User: The target is an Excinuclease ABC-like protein: MYFTYIIRCKDDSLYTGYTSNIVRRMNEHKLGINSKYTRAKGFEKLEVYFVTNTKSNAMKLEYYIKKLTRNKKLSIIKNPSILINLIDNKEDYIIGKEIEQLT

The starting antibody Fv, numbered sequentially along each chain, is: VH: QVQLVQSGAEVKKPGASVKVSCKASGYTFTQGTMNWVRQATGQGLEWMGWMALGSNVKGYAQKFQGRVTMTRNTSISTAYMELSSLRSEDTAVYYCARGESSDGYYVGGGLEVWGQGTTVTVSS VL: QSVLTQPPSVSAAPGQKVTISCSGSSSDLAWLDMYWYQQLPGTAPKLLIYSNNKRPSGIPDRFSGSKSGTSATLGITGLQTGDEADYYCGTRDLSINYAAVFGGGTKLTVL

Co-folded model of the target and the binder:
């Protein structure tokens, strides 16, 4: 199972990635481990993530999100179903829930 | 009113398969996930897997990988769980349970609505 | 893999308070919401507490939940004989296919 995510950094920038383990990856971002981006900018929180069964689907969604404007990314963070309704292959994804954010 | 109504009790021999149905009413069927949970007599709850109802995403418990298949028929608002190569240890009550009631695309959450259960007995 | 440990049984008299503990084996549980289910004899489980401390509509406020780190507690005040049931804590393990993980259950006896 694979995950595509958007995180917010301490400088208010947005970072998009994918992983096979969302909890481990968020801990790595929090600690500045294995990510130059969050080491430099600081991890603030996980804003949204999406679940799929294949690595290829997670990478495709990551690529799609990275091409979006900041305003579109902010809209997706507020209502993640916006992304599902924008993509042609929406049947390959479901929105993740149930991560209590560390402050 | 949200309801999940399951198919009736089954008696099976070892090596057979069983397919349990779960018909939903009172909500948009393609929202959320359907989970399957079983309980042997006097035992705790054992999660078997979930399937998204609005997408093809699914996850099975490793114990059941290769023996379980979860499907849906959206035209009749029905989810299915099929367990193959049945053993006596598979004797249990099988429940369907809806994972999320309010948002159409989420995985996770508590199991908010449960079916009445389907007793499957596997005996020689 | 996450394991949720509950006491096998608890008991208290009618009108009293009882607590049921749920201890998680993994530090990852600090990120995850905890749920509680009530199973009355011969019936399907029912969601009692969601998102650590929230009650679904129709659940009286004498049922309460809390979570601290990887541990959770269900509290029941004003015990009634109708509260005799099995109680399960539960969570989701995102590292293993979003598995629903249940505790072993606690049998509540109202004496």
């Amino acid at each position: 199972m694979y995950f595509t995510y958007i995180i917010r950094c301490k400088d208010d920038s947005l970072y998009t990635g994918y992983t096979s383990n969302i909890v481990r990856r968020m801990n790595e971002h929090k600690l500045g481990i294995n990510s130059k981006y969050t080491r430099a900018k600081g991890f603030e929180k996980l804003e949204v993530y999406f679940v799929t069964n294949t690595k290829s689907n997670a990478m495709k969604l990551e690529y799609y999100i990275k091409k979006l404007t900041r305003n579109k990314k902010l809209s997706i963070i507020k209502n993640p179903s916006i992304l599902i309704n924008l993509i042609d292959n929406k049947e390959d994804y479901i929105i993740g829930k149930e991560i209590e954010q560390l402050t | 009113q949200v309801q999940l109504v399951q198919s009736g009790a089954e008696v099976k021999k070892p090596g057979a398969s069983v397919k349990v149905s779960c018909k939903a009413s009172g909500y948009t069927f393609t929202q959320g996930t359907m989970n399957w949970v079983r309980q042997a007599t006097g035992q705790g709850l054992e999660w078997m897997g979930w399937m998204a109802l609005g997408s093809n995403v699914k996850g099975y418990a490793q114990k059941f990988q290769g023996r379980v298949t979860m499907t849906r028929n959206t035209s009749i608002s029905t989810a299915y769980m099929e367990l193959s190569s049945l053993r006596s240890e598979d004797t249990a009550v099988y429940y369907c349970a809806r994972g999320e009631s309010s948002d159409g695309y989420y995985v996770g959450g508590g199991l908010e609505v449960w079916g009445q259960g389907t007793t499957v007995t596997v005996s020689s | 893999q996450s394991v949720l440990t509950q006491p096998p049984s608890v008991s208290a008299a009618p009108g009293q308070k009882v607590t049921i503990s749920c201890s998680g084996s993994s530090s990852d549980l600090a990120w995850l919401d905890m749920y509680w289910y009530q199973q009355l004899p011969g019936t399907a489980p029912k969601l009692l507490i969601y998102s650590n401390n929230k009650r679904p509509s129709g659940i009286p406020d004498r049922f309460s939940g809390s979570k601290s780190g990887t541990s959770a507690t269900l509290g029941i005040t004003g015990l009634q004989t109708g509260d005799e049931a099995d109680y399960y804590c539960g969570t989701r393990d995102l590292s293993i296919n979003y598995a629903a993980v249940f505790g072993g259950g606690t049998k509540l006896t109202v004496l």

Advisor: All structures and binding outcomes here are predictions from modelled complexes, not measurements.

User: The first candidate is H:Tyr105→Trp/L:Asn52→Ser, where H: and L: mark the binder's heavy and light chains and target residues have no prefix. H:Tyr105 touches Ser81, Ile84 and Ile95 and hydrogen-bonds to Asn85, while L:Asn52 grazes Glu100. Is binding diminished in this variant?

Advisor: No, it is predicted to be enhanced, and this becomes the reference, the design to build on and beat. H:Trp105 keeps both isoleucine contacts and a backbone bond to Ile95 but loses the polar partners. L:Ser52 makes no lasting contact, and L:Trp31 gains Lys30. The larger ring may suit the isoleucines, though neither substitution is tested alone.

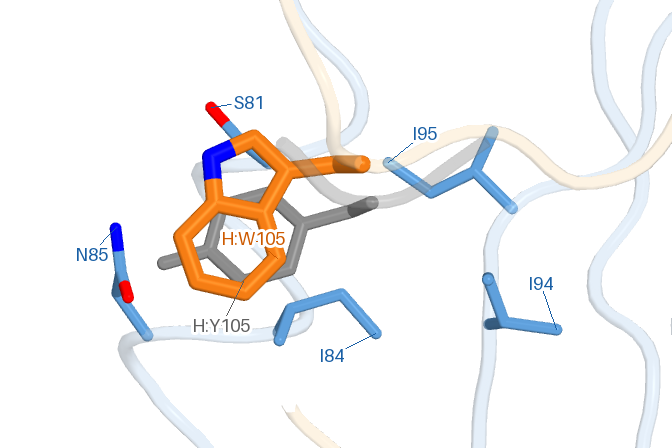
H:Tyr105→Trp, old side chain gray and new orange, with target Ser81, Ile84, Asn85 and Ile95 in blue. In every panel, a dashed line is a polar contact in that particular model; the description keeps to bonds found in a majority of the models.

User: H:Tyr106 lies against Ile95 and Lys97. Is complex formation favoured or disfavoured by H:Tyr106→Phe?

Advisor: Disfavoured, in the model. Phenylalanine keeps Ile95 but loses Lys97, suggesting that the hydroxyl helps settle the ring beside the lysine.

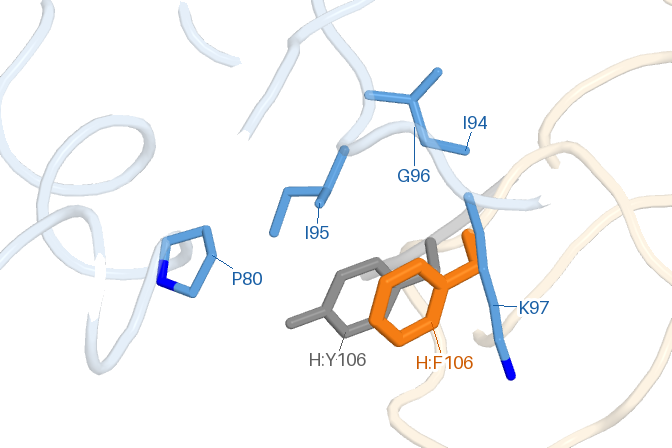
H:Tyr106→Phe beside Ile95, Gly96 and Lys97.

User: Could H:Asn56→Lys/H:Tyr106→Trp cost the binder some grip? Besides that same tyrosine, it replaces an asparagine whose backbone bonds to that of Glu91.

Advisor: No, the predicted grip stays about as before, and the reference stands. H:Lys56 keeps the bond and leans on Glu91, while H:Trp106 adds Gly96 to the tyrosine's partners. The extra contact brings no evident benefit.

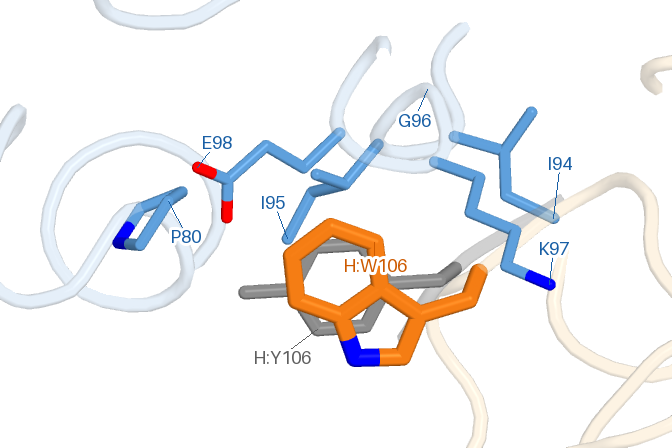
H:Tyr106→Trp beside Ile95, Gly96 and Lys97.

User: Would H:Asn56→Arg alone, at that backbone link to Glu91, make the binder better?

Advisor: Probably, yes: predicted binding improves, making this the reference. Arginine retains the link and forms salt bridges with Glu91 and Asp92. Its broad guanidinium group likely engages this acidic pair more readily than lysine, which shows no such bridges.

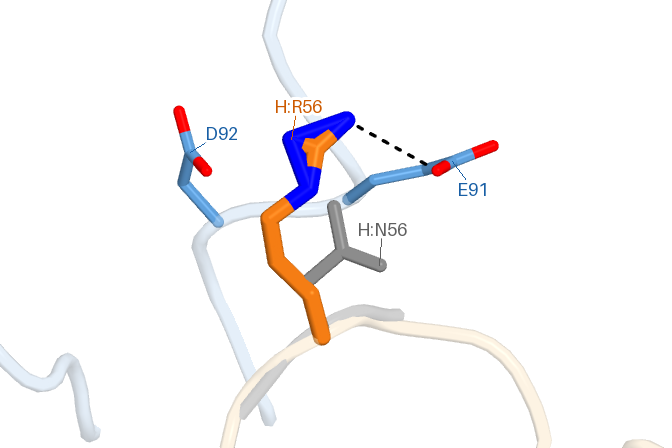
H:Asn56→Arg with Glu91 and Asp92.

User: H:Val57 sits among Thr52, Asp92, Tyr93 and Ile94. Does H:Val57→Tyr enhance binding?

Advisor: No, it sharply reduces predicted binding. The model finds no reliable arrangement of the complex, so the new contacts are unknown. Tyrosine may simply be too large for the space valine fills.

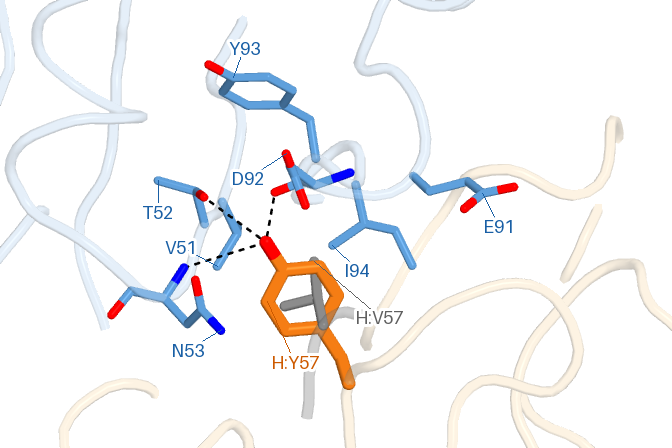
H:Val57→Tyr among Thr52, Asp92, Tyr93 and Ile94.

User: Next is H:Tyr106→Trp/L:Trp31→Ile. The tyrosine touches Ile95 and Lys97. L:Trp31, in CDR-L1, covers Val23, Met26, Asn27, Phe43, Ile99 and Leu102, and hydrogen-bonds to Asn27 and the Glu100 backbone. Is binding diminished?

Advisor: Yes, computed binding is diminished. H:Trp106 adds Pro80 and Gly96, but L:Ile31 reaches only Gln101. Uncovering that largely hydrophobic patch is a plausible cause, although the pairing prevents firm attribution.

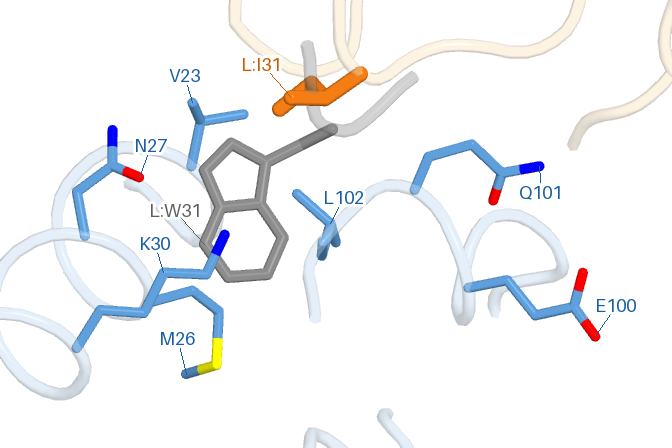
L:Trp31→Ile with Val23, Met26, Asn27, Gln101 and Leu102.

User: H:Gly59 and L:Asn97 both just brush Met1. Is complex formation favoured or disfavoured by H:Gly59→Val/L:Asn97→Leu?

Advisor: Strongly disfavoured in the prediction, with no trustworthy binding geometry to inspect. Valine might crowd or distort CDR-H2 where glycine fits, but the leucine could also contribute.

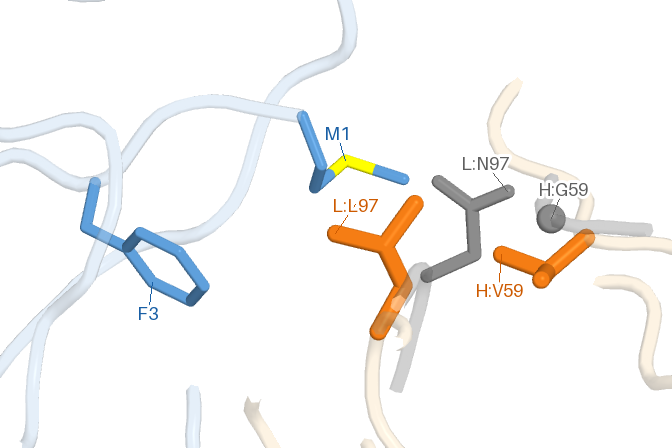
H:Gly59→Val/L:Asn97→Leu near Met1 and Phe3.

User: L:Met34 in CDR-L1 and L:Ala100 in CDR-L3 have no consistent contact with the target. Could L:Met34→Phe/L:Ala100→Val cost some grip?

Advisor: No, the predicted grip tightens, and both substitutions enter the reference. Neither new residue engages the target. Elsewhere H:Trp50 gains Ile94, while some light-chain contacts disappear. The contacts do not explain the gain; perhaps the bulkier hydrophobic residues support the loops from within.

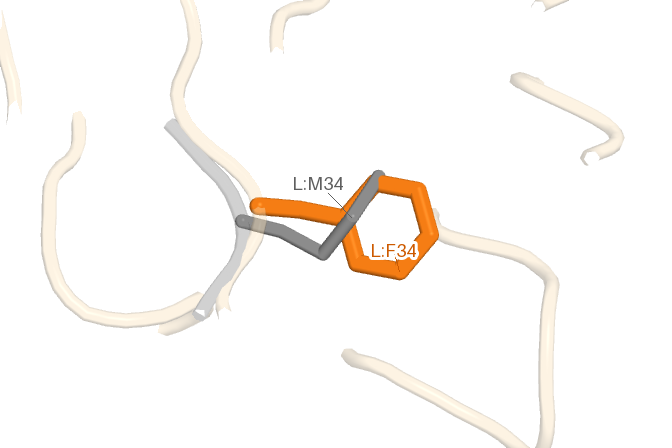
L:Met34→Phe, with no target residue near enough to draw.

User: H:Trp50 now rests against Met1 and Ile94. Would H:Trp50→Ala make the binder better?

Advisor: Probably not; it looks far worse in the model. Alanine reaches neither partner, H:Val57 loses Thr52 and Asp92, and the salt bridge from H:Glu100 to Lys97 goes. The indole likely braces CDR-H2 as well as touching the target.

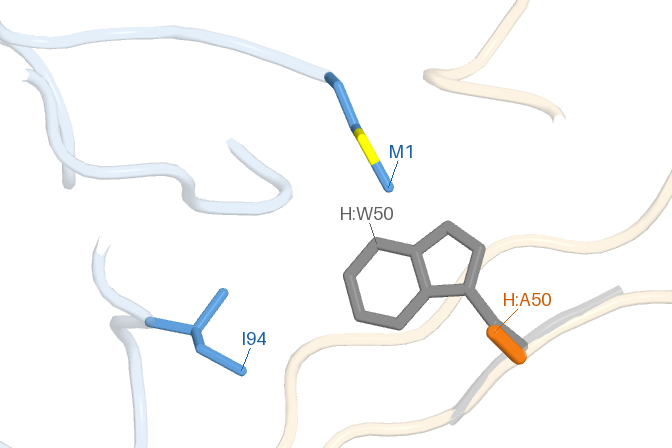
H:Trp50→Ala with Met1 and Ile94.

User: In CDR-L3, L:Asn97 skims Met1, while L:Tyr98 contacts Phe3, Tyr49, Val51 and Glu98, hydrogen-bonding to Tyr49 and the Glu98 backbone. Does L:Asn97→Val/L:Tyr98→Val enhance binding?

Advisor: No, modelled binding falls steeply. L:Val97 settles against Met1, but L:Val98 retains only Phe3 and Val51. Losing tyrosine's reach and hydrogen bonds is a likely explanation, though it is not isolated here.

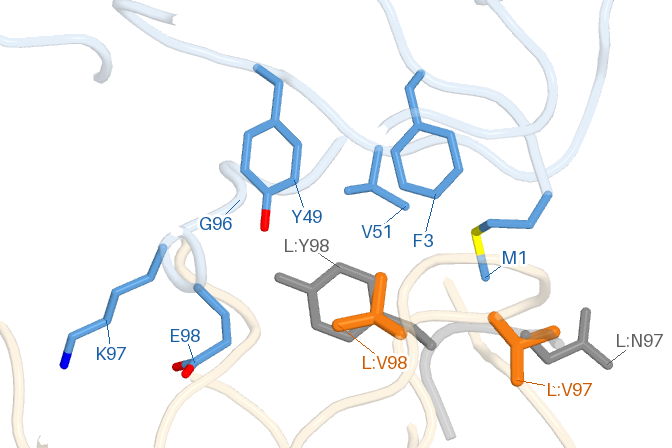
L:Asn97→Val/L:Tyr98→Val with Met1, Phe3, Tyr49, Val51 and Glu98.

User: Is binding diminished by H:Tyr106→Thr, which removes the ring lying on Ile95 and Lys97?

Advisor: Yes, it is predicted to be diminished. Threonine touches both residues, so the partners alone give no explanation. Together with the phenylalanine result, this suggests that the site prefers a large ring carrying a polar group.

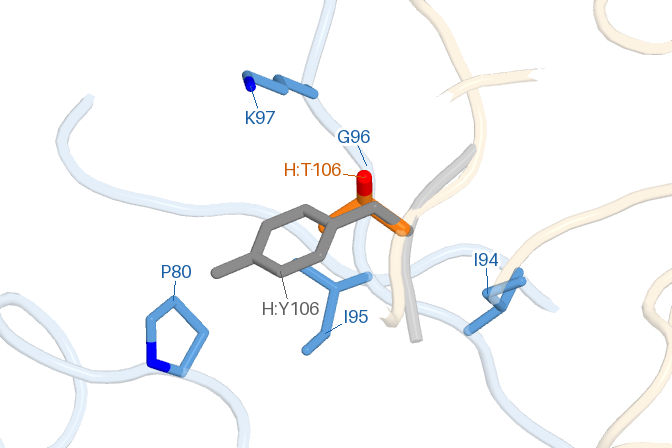
H:Tyr106→Thr beside Ile95, Gly96 and Lys97.

User: H:Trp105 touches Ile84 and bonds to the Ile95 backbone, while L:Asp33 sits near the similarly charged Glu98 and Glu100. Is complex formation favoured or disfavoured by H:Trp105→Tyr/L:Asp33→Arg?

Advisor: Neither; predicted formation is essentially unaffected, so the reference stays. The tyrosine regains Ser81 and the arginine forms a salt bridge with Glu100. However, H:Glu100 loses its bridge to Lys97 and L:Tyr98 its bond to Glu98, so gains and losses may cancel.

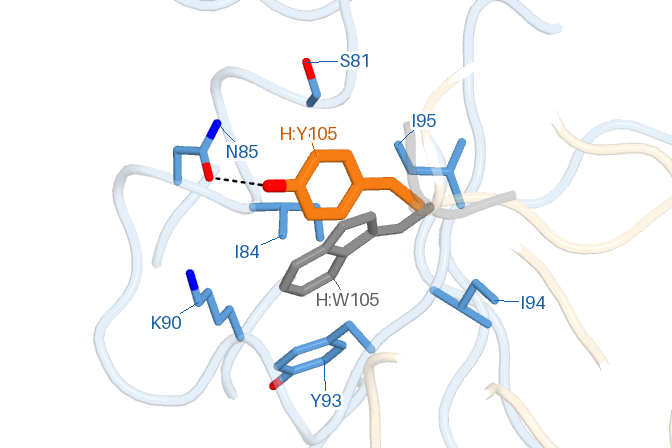
H:Trp105→Tyr with Ser81, Ile84 and Ile95.

User: H:Gly104→Asp/L:Asp33→Arg changes the same aspartate, plus a glycine that grazes Ser81. Could it cost some grip?

Advisor: No, the expected grip is about the same, and the reference is kept. H:Asp104 finds no stable partner, and L:Arg33 touches both glutamates without a salt bridge. The same bonds to Lys97 and Glu98 vanish, hinting that arginine disturbs its surroundings even as it relieves repulsion.

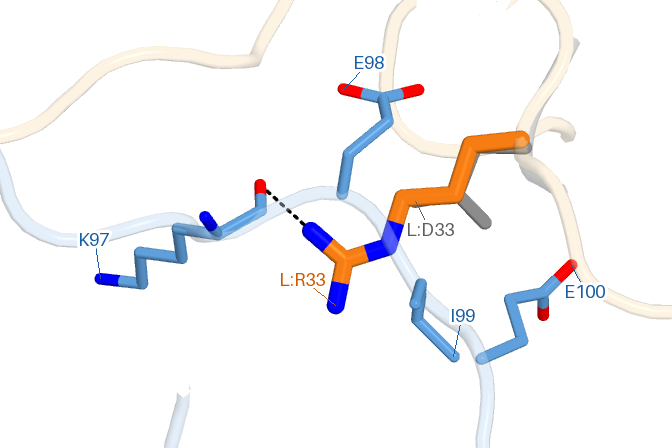
L:Asp33→Arg near Glu98 and Glu100.

User: In CDR-H3, H:Ser101 only brushes Lys97, whereas H:Tyr106 rests on it and on Ile95. Would H:Ser101→Thr/H:Tyr106→Pro make the binder better?

Advisor: Probably not; the prediction is much worse. Threonine stays marginal, proline loses both partners, and H:Trp105 leaves Ile84. Proline may distort a stretch that pairs with the target's backbone, though its effect is not separated from threonine's.

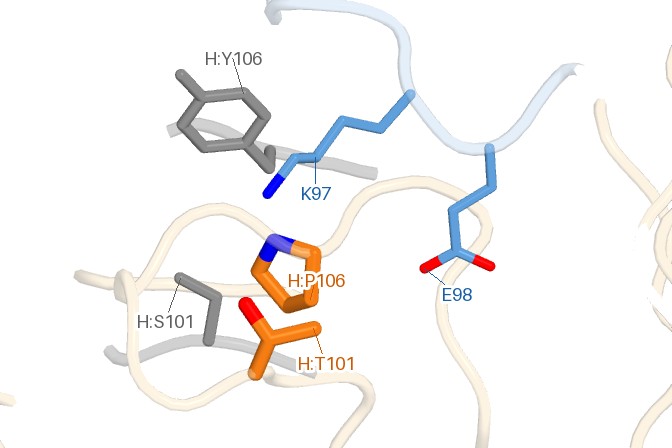
H:Ser101→Thr/H:Tyr106→Pro near Lys97 and Glu98, with the old binder overlaid on the new pose.

User: The backbone of H:Gly109 hydrogen-bonds to Glu98. Does H:Gly109→Ser enhance binding?

Advisor: No, it greatly reduces computed binding. That bond disappears, L:Arg92 loses Glu98, and L:Tyr98 loses both Val51 and its bond to Glu98. This part of CDR-H3 probably needs glycine's small size or backbone freedom.

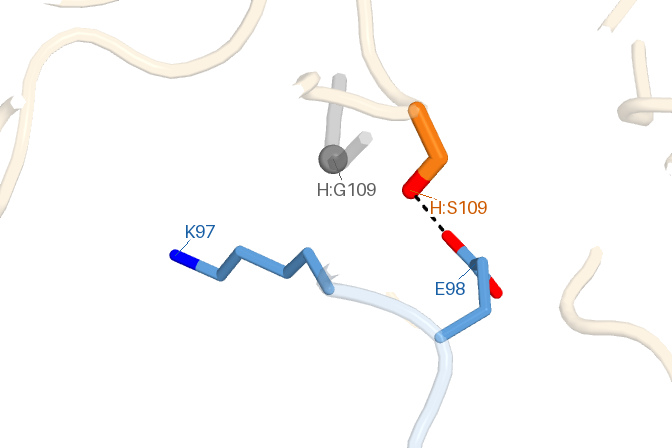
H:Gly109→Ser with Lys97 and Glu98.

User: Is binding diminished by H:Tyr106→Val/H:Gly109→Arg, replacing both the ring on Ile95 and Lys97 and the glycine bonded to Glu98?

Advisor: Yes, severely, according to the model. Valine keeps only Ile95, arginine holds nothing, and H:Val107 loses its backbone bonds to Ile95 and Lys97. Even a charge complementary to Glu98 seems unable to replace glycine, though both substitutions may contribute.

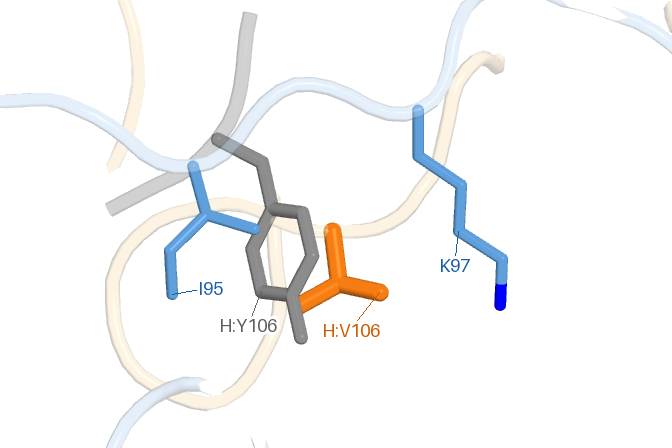
H:Tyr106→Val beside Ile95 and Lys97, with the old binder overlaid on the new pose.

User: L:Trp31 spans Val23, Met26, Asn27, Lys30, Ile99 and Leu102, and L:Asn97 grazes Met1. Is complex formation favoured or disfavoured by L:Trp31→Phe/L:Asn97→Ile?

Advisor: Heavily disfavoured, as modelled. L:Phe31 keeps the backbone bond to Glu100 but loses Met26, Lys30 and Ile99, while L:Ile97 remains peripheral. The smaller ring probably covers too little of the patch, although isoleucine may share the blame.

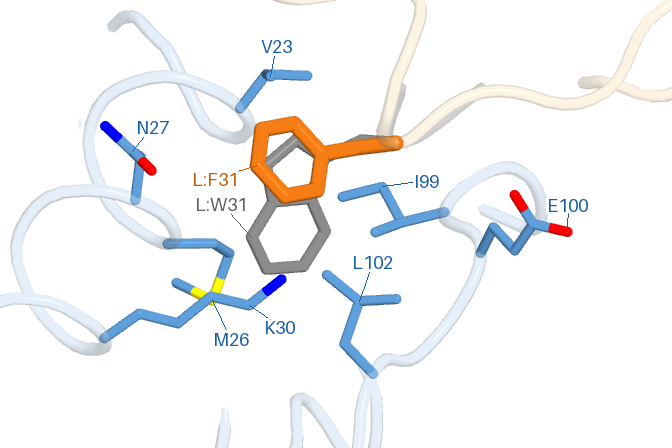
L:Trp31→Phe with Val23, Met26, Asn27, Lys30, Ile99 and Leu102.

User: Which design is best overall?

Advisor: The reference carrying H:Asn56→Arg/H:Tyr105→Trp/L:Met34→Phe/L:Asn52→Ser/L:Ala100→Val, which is predicted to bind far better than the start: VH: QVQLVQSGAEVKKPGASVKVSCKASGYTFTQGTMNWVRQATGQGLEWMGWMALGSRVKGYAQKFQGRVTMTRNTSISTAYMELSSLRSEDTAVYYCARGESSDGWYVGGGLEVWGQGTTVTVSS VL: QSVLTQPPSVSAAPGQKVTISCSGSSSDLAWLDFYWYQQLPGTAPKLLIYSSNKRPSGIPDRFSGSKSGTSATLGITGLQTGDEADYYCGTRDLSINYAVVFGGGTKLTVL

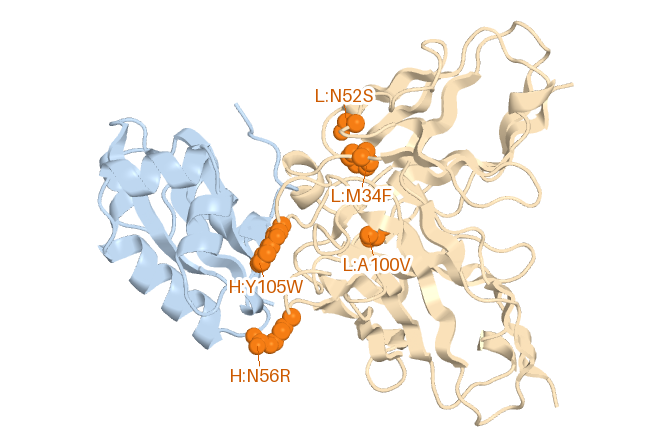
The final complex, target pale blue and binder pale orange, with side chains that differ from the start as orange spheres.

User: What does this target want from a binder?

Advisor: The predictions favour a CDR-H3 that pairs its backbone with Ile95 and Lys97 through H:Trp105 and H:Val107, with tyrosine at H:106 and glycine at H:109. In CDR-H2 they favour arginine at H:56 facing Glu91 and Asp92, compact valine at H:57 and bulky tryptophan at H:50.

On the light chain, tryptophan at L:31 covers the patch around Val23 and Met26, and tyrosine at L:98 offers both a ring and hydrogen bonds near Tyr49. Larger hydrophobic residues at L:34 and L:100 appear to help indirectly. All this light-chain evidence comes from paired substitutions.

The predictions argue against shrinking the interface aromatics, putting a large ring at H:57 or adding a side chain at H:109. Candidates with a hydrophobic L:97 fare badly, though always alongside another change, and those reversing the charge at L:33 show no net gain.